Researcher: The target is a bacterial cupin domain-containing protein: MPHSIAADARHETGHIFAPSGHATDQELIEILASHDGMRIERIVSHGQCSPDGFWYDQDEDEWVLLLSGAAAIAFACDESLQELKPGDYLLIPAGKRHRVAWTSPQEATVWLAIFSSQPLIATKQAEK

The starting binder is a nanobody, numbered sequentially rather than by an antibody scheme: EVQLVESGGGLVQAGGSLRLSCVASGIGADLYIAAWYRQPPGNERDWVATIQYGNTIYADSVKGRFTVSRDNAKNTLYLQMNSLEPEDTATYYCWDPRRFIWGQGTLVTVSS

Predicted complex (target, then binder):
Amino acid sequence: MPHSIAADARHETGHIFAPSGHATDQELIEILASHDGMRIERIVSHGQCSPDGFWYDQDEDEWVLLLSGAAAIAFACDESLQELKPGDYLLIPAGKRHRVAWTSPQEATVWLAIFSSQPLIATKQAEK
Amino acid sequence: EVQLVESGGGLVQAGGSLRLSCVASGIGADLYIAAWYRQPPGNERDWVATIQYGNTIYADSVKGRFTVSRDNAKNTLYLQMNSLEPEDTATYYCWDPRRFIWGQGTLVTVSS
């Protein structure tokens, strides 16, 4: 099993705000990097929200950052809305039911999401 | 661009069965997470069932009568509807929660 990378291995680059060039009637999803237990996604919304009765109930932890735009996520357990502005992030643990309450209809909302089948540990909670 | 196309609707007598299909097409299309909704005549669109990777959950009104399944090789979602009642009359829609898109719908009419 190799334990090293060639000294001159190529890096990969991209731009999170790169234009999609596609219609805005669908949420855009682009996998930026992945392996068996994890993926990193760029997501672009244009006013989409979850219809009544739908809840995400996923087996993966999700760490999500809003990079531009505006949105809110609702959680089933406390019925509160988590409003997000650029720079806000949250960690949604596996099994925590949630839905997209709204995304801005006035501008594109760009998200960076990390999904992991292994638990993610929130370091901010350790500061208390 | 992903598209969803439902089929299999029609006229059926109360107590009968139908199986609906939803085929996903386009680059990146899949139905690992998907839902069925229905819109009765003159009413809002109501949630029917959700499938998420292998877990299924149903609205109380259809539990025990409807079954969601998926054929990953065909990118097709199924809704098996048994013991149909006139109240099940509706246009049935497939919904993609990742891309927030709907199919065109397929009409189911249950006569008494």

Where does it sit?

Modeller: Mostly along the target loop from Gln48 to Asp59. Binder Ile33, Thr50, Trp95 and Pro97 gather around target Phe54, while binder Tyr37 and Gln52 hydrogen-bond to the loop's backbone. The binder's CDR3 also reaches target Gln26, Glu27, Ile29 and Glu41. All structures and binding effects here are computed estimates that still need experimental confirmation.

Researcher: Binder Arg98 forms a salt bridge with target Glu41, rests against Ile29 and lies near the like-charged Arg39. Describe the change in predicted affinity from R98D.

Modeller: Predicted affinity falls. Aspartate keeps the contact with target Ile29 but loses the bridge, which apparently matters more than relieving repulsion from Arg39. The starting design remains the incumbent, our best so far.

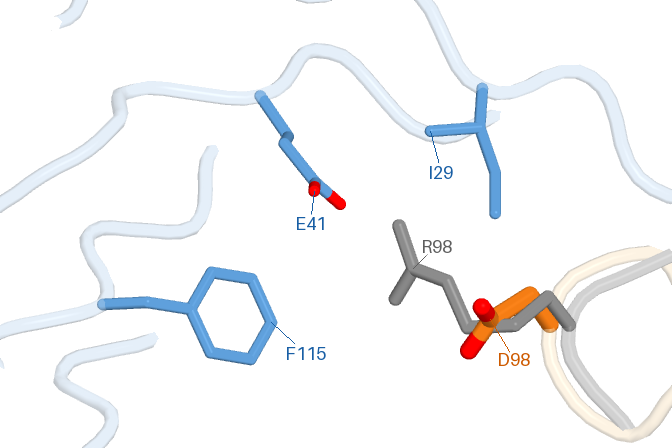
R98D beside target Ile29, Glu41 and Phe115, with the old side chain gray, the new one orange and target residues blue. Dashes in these pictures mark polar contacts in a single prediction; the text counts only contacts that most of the models share.

Researcher: Binder Tyr32 has no steady target contact, while Phe100 lies against target Glu27, Gln48, Cys49, Ser50 and Val100. Suppose Y32N+F100M were introduced. What would happen?

Modeller: Predicted binding improves, making this variant the incumbent. Binder Asn32 makes no steady contact either, and Met100 keeps the same neighbours except target Ser50. Flexible methionine may fit there better than a rigid ring, though neither mutation is tested alone.

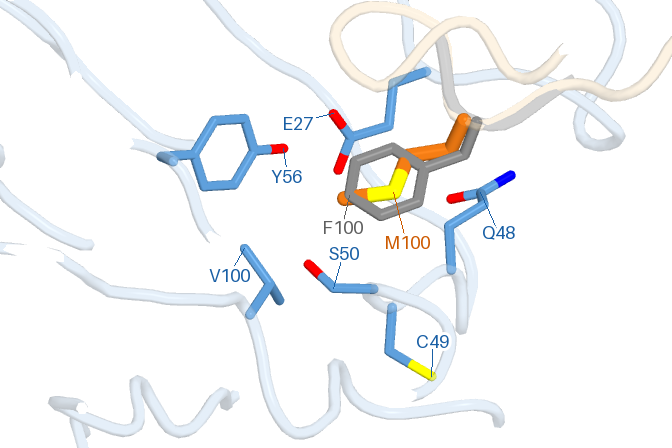
F100M among target Glu27, Gln48, Cys49, Ser50, Tyr56 and Val100.

Researcher: Binder Ile33 and Trp95 touch target Phe54, and Trp95 also meets target Pro51. Binder Tyr53 grazes target Arg39, Asp59 and Glu60, and binder Arg99 pairs backbones with target Glu27. Is I33V+Y53W+W95S+R99S predicted to bind more poorly, as my colleague thinks?

Modeller: Yes, far more poorly, and no reliable pose emerges. Shrinking binder residues 33 and 95 may strip hydrophobic cover from target Phe54, but the mutations' effects cannot be separated.

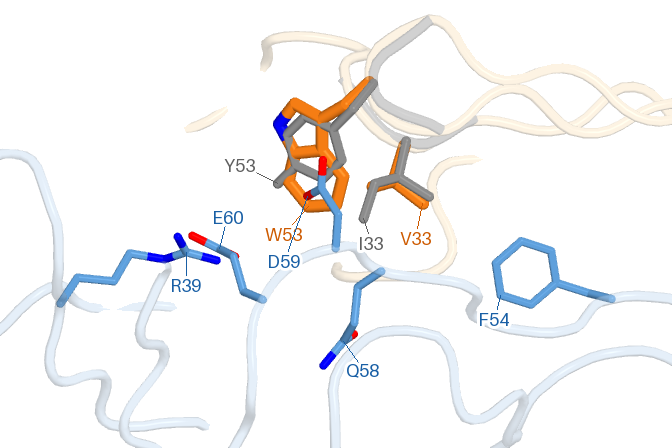
Y53W and I33V laid onto the earlier pose, near target Arg39, Phe54, Asp59 and Glu60.

Researcher: Binder Gln52 hydrogen-bonds to the backbone of target Trp55 and Asp57. Binder Tyr53 makes only glancing contacts, Gly54 nothing steady, and Pro97 meets target Phe54 and Tyr56. Is Q52N+Y53G+G54R+P97S deleterious?

Modeller: No, it is predicted to be advantageous and becomes the incumbent. Binder Asn52 and Ser97 preserve their predecessors' contacts, while Gly53 and Arg54 brush target Asp59. Binder Ile33 now reaches target Tyr56, and binder Arg99 target Ile29. A shorter amide and less bulk beside it may let the loops settle closer, though the credit belongs to the set.

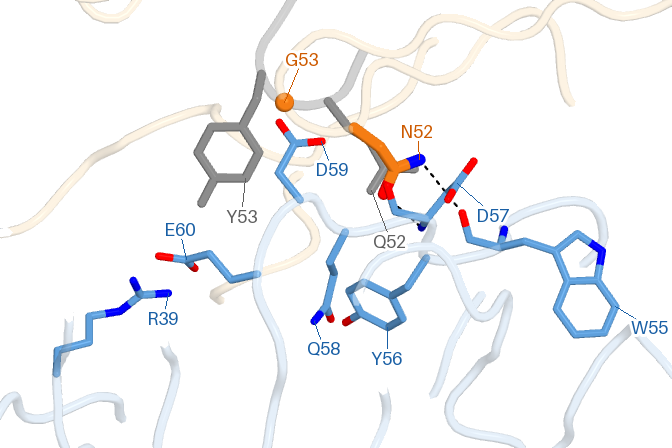
Q52N and Y53G beside target Arg39 and the stretch from Trp55 to Glu60.

Researcher: Binder Asn52 holds those backbone bonds, while Gly53 and Asn55 skim target Asp59 and Asp57 respectively. Binder Arg99 contacts target Gln26, Glu27 and Ile29. Identify the impact of N52I+G53H+N55D+R99W.

Modeller: Computed binding strength decreases sharply, with no dependable placement. Isoleucine cannot make the amide's hydrogen bonds, and the added aspartate would face an acidic stretch of the target. Either could contribute.

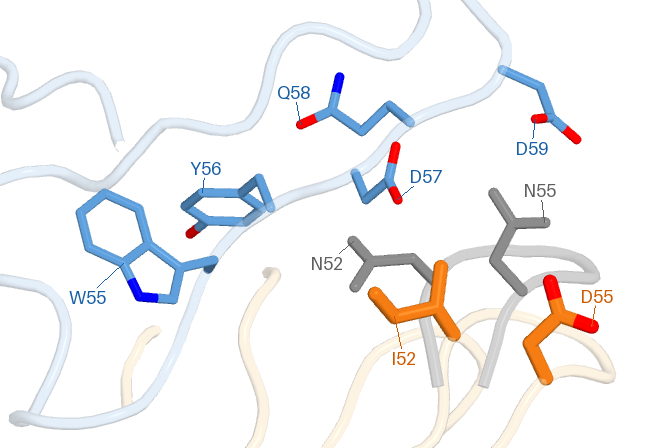
N52I and N55D beside the target stretch from Trp55 to Asp59.

Researcher: Binder Thr50 and Ser97 touch target Phe54, binder Arg98 bridges to target Glu41, and binder Met100 nestles by target Gln48 and Cys49. In what direction, if any, would T50F+S97A+R98L+M100T move binding?

Modeller: Steeply downward in the prediction, leaving the pose uncertain. Leucine cannot form the salt bridge, and crowding at binder position 50 or a shorter reach at 100 may add to the cost.

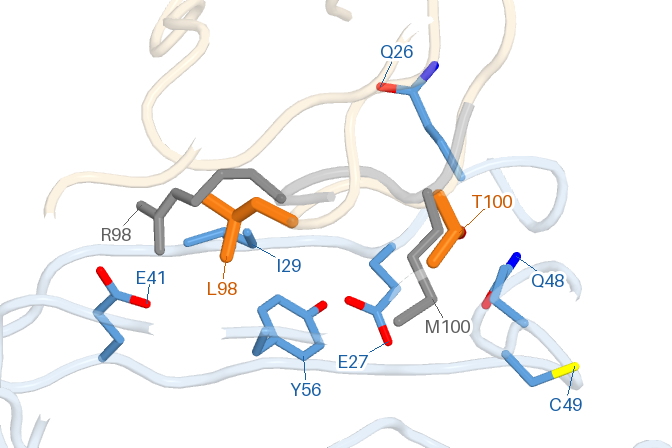
M100T and R98L laid onto the earlier pose, near target Glu27, Ile29, Glu41, Gln48 and Cys49.

Researcher: Binder Ile57 just reaches target Arg97. Binder Asn52 and Ser97 both meet target Tyr56, and binder Arg99 pairs with target Glu27. Describe the change from N52Y+I57L+S97N+R99H.

Modeller: Predicted affinity falls a long way. There is no trustworthy pose to explain why, though larger side chains at binder positions 52 and 97 could crowd the target loop.

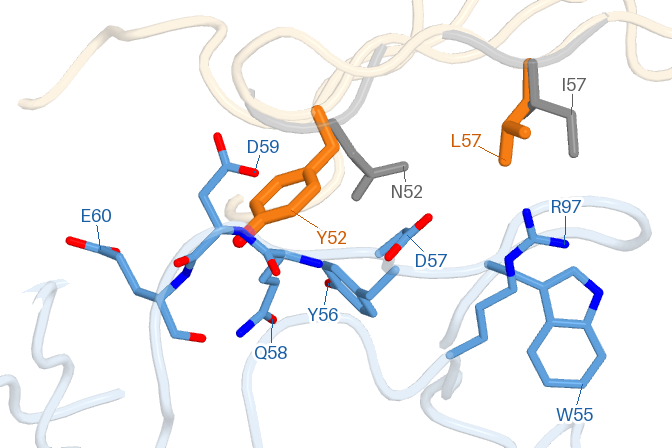
N52Y and I57L laid onto the earlier pose, near target Trp55, Tyr56, Asp57 and Arg97.

Researcher: Binder Ile33 lies against target Phe54, Tyr56 and Gln58, and binder Trp95 against target Ser50, Pro51 and Phe54. What would happen with I33L+W95M?

Modeller: Binding is expected to weaken greatly, and the complex has no convincing arrangement. Both replacements are hydrophobic, so this patch probably needs particular shapes, perhaps tryptophan's broad face or isoleucine's branching.

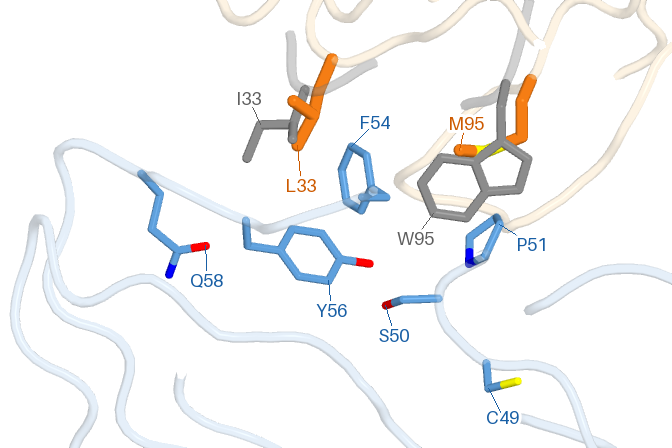
W95M and I33L around target Ser50, Pro51, Phe54, Tyr56 and Gln58.

Researcher: Binder Ser97 touches target Phe54 and Tyr56, bonding to the latter through its own backbone. Is it true that S97Q has poorer predicted binding than the incumbent?

Modeller: Yes, much poorer. Glutamine still touches both rings and hydrogen-bonds to target Tyr56, but no longer through its backbone. Binder Asn52 gains a hydrogen bond to target Asp57 while losing its packing there and its bond to the target Trp55 backbone. The longer side chain seems to disturb the fit along the loop.

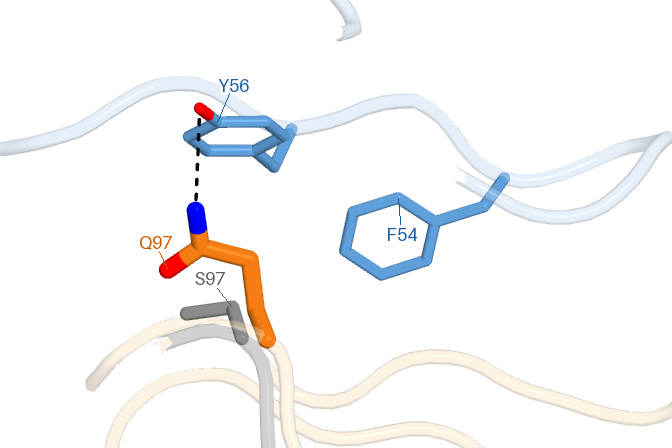
S97Q beside target Phe54 and Tyr56.

Researcher: Binder Ile57 only grazes target Arg97. Is I57E deleterious?

Modeller: No, it is modelled as advantageous, and this variant becomes the incumbent. Glutamate forms a salt bridge with target Arg97, and turning a marginal contact into a charge pair is the likely reason. Binder Glu1 also no longer sits near the like-charged target Asp25.

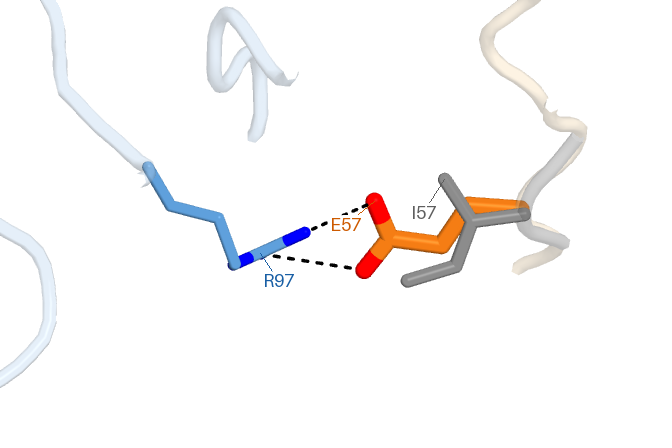
I57E beside target Arg97.

Researcher: Binder Arg98 still pairs with target Glu41, close to Arg39. Identify the impact of R98P.

Modeller: Predicted binding strength decreases. Proline loses the bridge and merely brushes target Glu27 and Ile29. Binder Ser97 loses contact with target Phe54 and bonds to Tyr56 by its side chain instead of its backbone, while binder Trp95 leaves target Ser50. Besides removing the charge, proline may reshape CDR3.

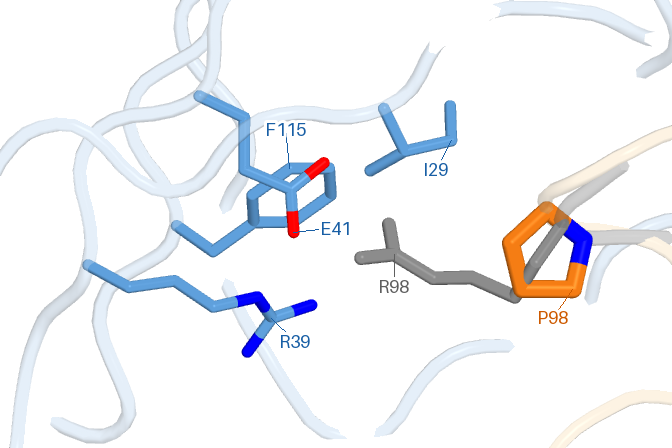
R98P beside target Ile29, Arg39, Glu41 and Phe115.

Researcher: Binder Ser97, Arg98, Arg99 and Ile101 engage target Tyr56, Glu41, Glu27 and Gln26 respectively. Which way, if any, would S97E+R98S+R99G+I101L move binding?

Modeller: Far downward, by prediction. Binder Gly99 keeps the backbone pairing and Leu101 the contact with target Gln26. However, the bridge to target Glu41 disappears, binder Glu97 approaches the like-charged target Glu27, and binder Asn52 loses much of its hold. Poorer charge matching and a shifted fit probably combine.

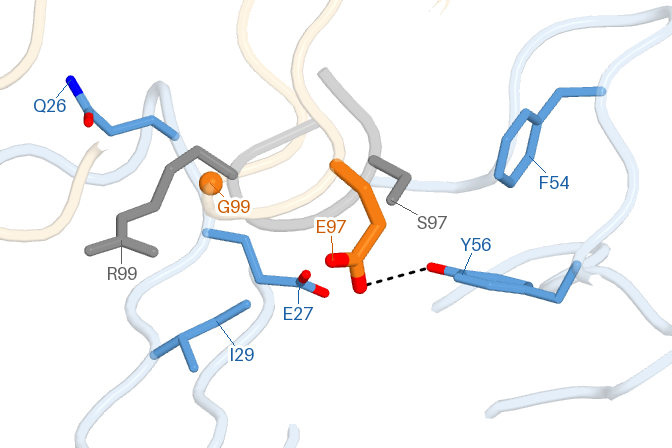
S97E and R99G near target Gln26, Glu27, Ile29, Phe54 and Tyr56.

Researcher: Binder Thr50 and Ser97 flank target Phe54, binder Arg54 skims target Asp59, and binder Arg98 holds target Glu41. Describe the change from T50Y+R54H+S97H+R98L.

Modeller: Predicted affinity drops steeply, and the binder cannot be placed with confidence. New rings may overcrowd target Phe54 while leucine removes the salt bridge, but no single cause is isolated.

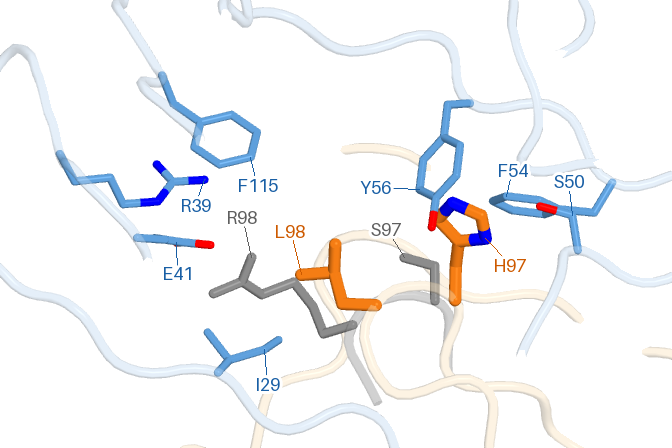
S97H and R98L laid onto the earlier pose, near target Arg39, Glu41, Phe54 and Tyr56.

Researcher: Take binder Thr50 and Arg54 again, with Arg99, which lies along target Gln26, Glu27 and Ile29, and binder Ile101, on target Gln26. What would T50S+R54Y+R99F+I101V do?

Modeller: Little change in binding is predicted, so the incumbent stays. Binder Ser50 and Val101 keep their contacts, and Tyr54 has no steady partner. Binder Phe99 still touches target Ile29 and pairs with Glu27. That bond uses only backbone atoms, which may explain why such a different side chain is tolerated.

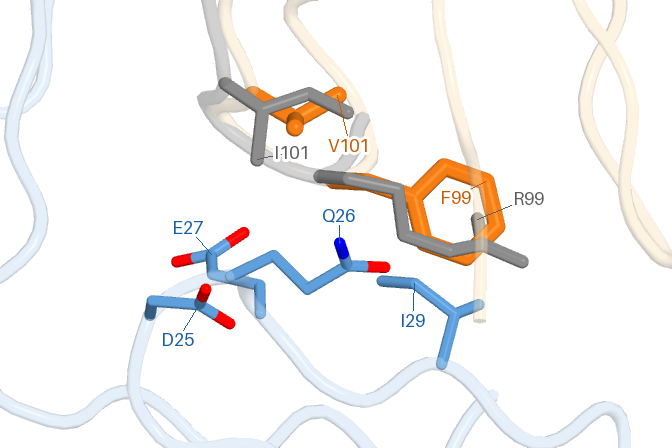
R99F and I101V beside target Asp25, Gln26, Glu27 and Ile29.

Researcher: Binder Asp30 has no lasting target contact. Does D30N bind more poorly, as my colleague expects?

Modeller: No, predicted binding is comparable, and the mutation is not kept. Asparagine finds no steady partner either, so the charge here seems to matter little.

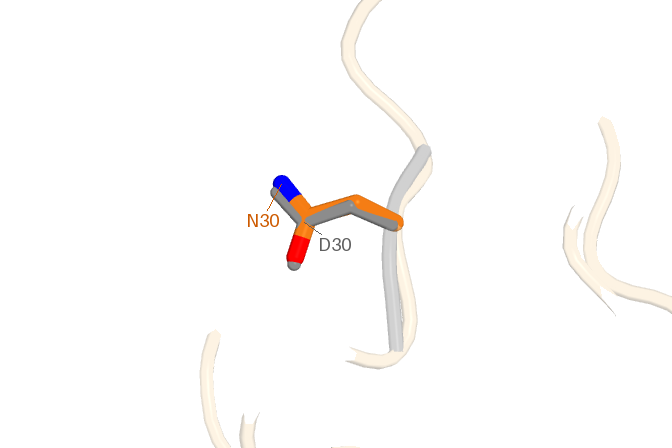
D30N, with no target residue close enough to draw.

Researcher: Besides that uncommitted Asp30, consider binder Ile33 on target Phe54 and Tyr56, binder Asn52 on the backbone of target Trp55 and Asp57, and binder Arg54 near target Asp59. Is D30N+I33L+N52K+R54G deleterious?

Modeller: Yes, it is predicted to be severely so. Binder Leu33 retains both ring contacts, Asn30 and Gly54 make nothing steady, and Met100 gains target Tyr56. Binder Lys52 forms a salt bridge with target Asp57 but gives up the backbone bonds. That trade is a plausible cause, although the other mutations may contribute.

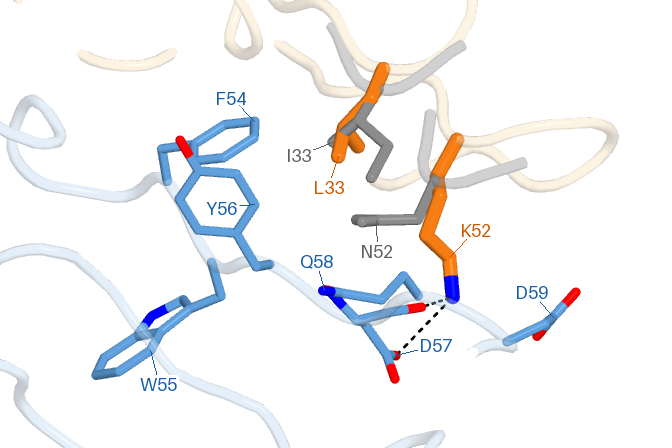
N52K and I33L along the target stretch from Phe54 to Asp59.

Researcher: Binder Leu31 makes no consistent target contact. In what direction, if any, would L31S move binding?

Modeller: Predicted binding stays put, as does the incumbent. Serine also lacks a steady partner. Binder Ile33 leaves target Phe54 and Tyr56, and binder Asn52 leaves the latter, while binder Ala34 gains target Phe54 and binder Arg99 hydrogen-bonds to target Gln26. These shifts may offset one another.

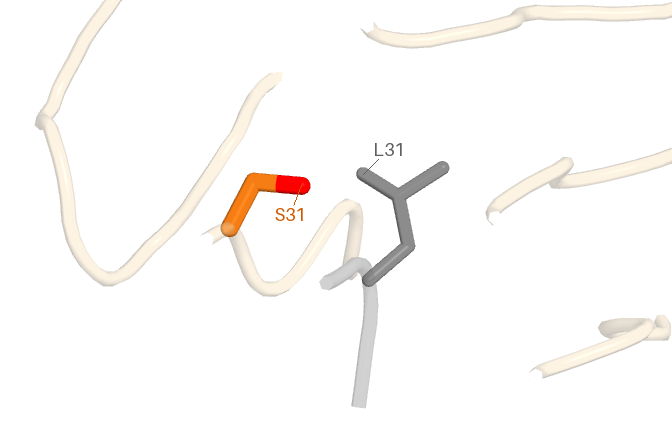
L31S with the old binder laid onto the new pose and no target residue close enough to draw.

Researcher: Binder Arg54 brushes target Asp59, and binder Arg98 bridges to target Glu41. Identify the impact of R54T+R98K.

Modeller: Computed binding strength decreases greatly. Binder Thr54 has no steady contact, and Lys98 rests on target Ile29 without forming the bridge. Binder Asn52 also loses its packing and its bond to target Trp55. Since another variant tolerates replacing binder Arg54, I suspect position 98 needs arginine's reach and forked tip, though this pair does not prove it.

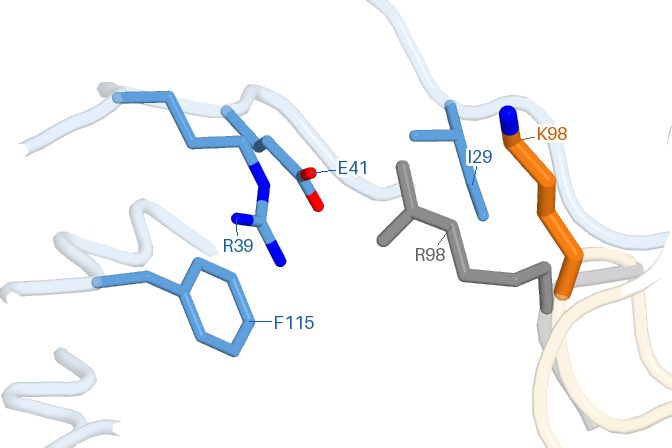
R98K beside target Ile29, Arg39, Glu41 and Phe115.

Researcher: Which design comes out best overall?

Modeller: The incumbent carrying Y32N+Q52N+Y53G+G54R+I57E+P97S+F100M, which has a confidently modelled interface and is predicted to bind far better than the start: EVQLVESGGGLVQAGGSLRLSCVASGIGADLNIAAWYRQPPGNERDWVATINGRNTEYADSVKGRFTVSRDNAKNTLYLQMNSLEPEDTATYYCWDSRRMIWGQGTLVTVSS

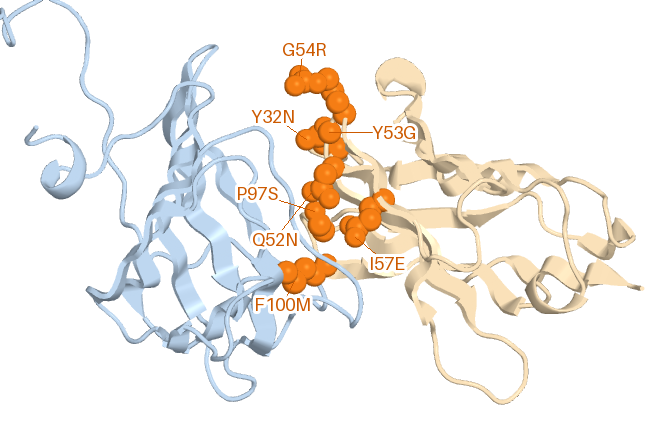
The whole final complex, target pale blue and binder pale orange, with side chains that differ from the start as orange spheres.

Researcher: What does this target want from a binder?

Modeller: The predictions favor a close fit around target Pro51, Phe54 and Tyr56, supplied by binder Ile33 and Trp95, a small residue at 50 and a compact one, such as serine, at 97. They favor an amide at binder position 52 to hydrogen-bond to the target backbone. Binder Tyr37 also holds that backbone, though no variant tests it.

Around this core, they favor binder Arg98 facing target Glu41, binder Glu57 facing target Arg97, and binder Met100 against target Gln48 and Cys49. Binder positions 30 and 31 appear tolerant, and 54, 99 and 101 accept some substitutions.

They argue against lengthening binder residue 97 or replacing Arg98. Less certainly, because these mutations come only in combinations, they disfavor rings at binder position 50, losing the amide at 52, and exchanging Ile33 and Trp95 even for other hydrophobic residues.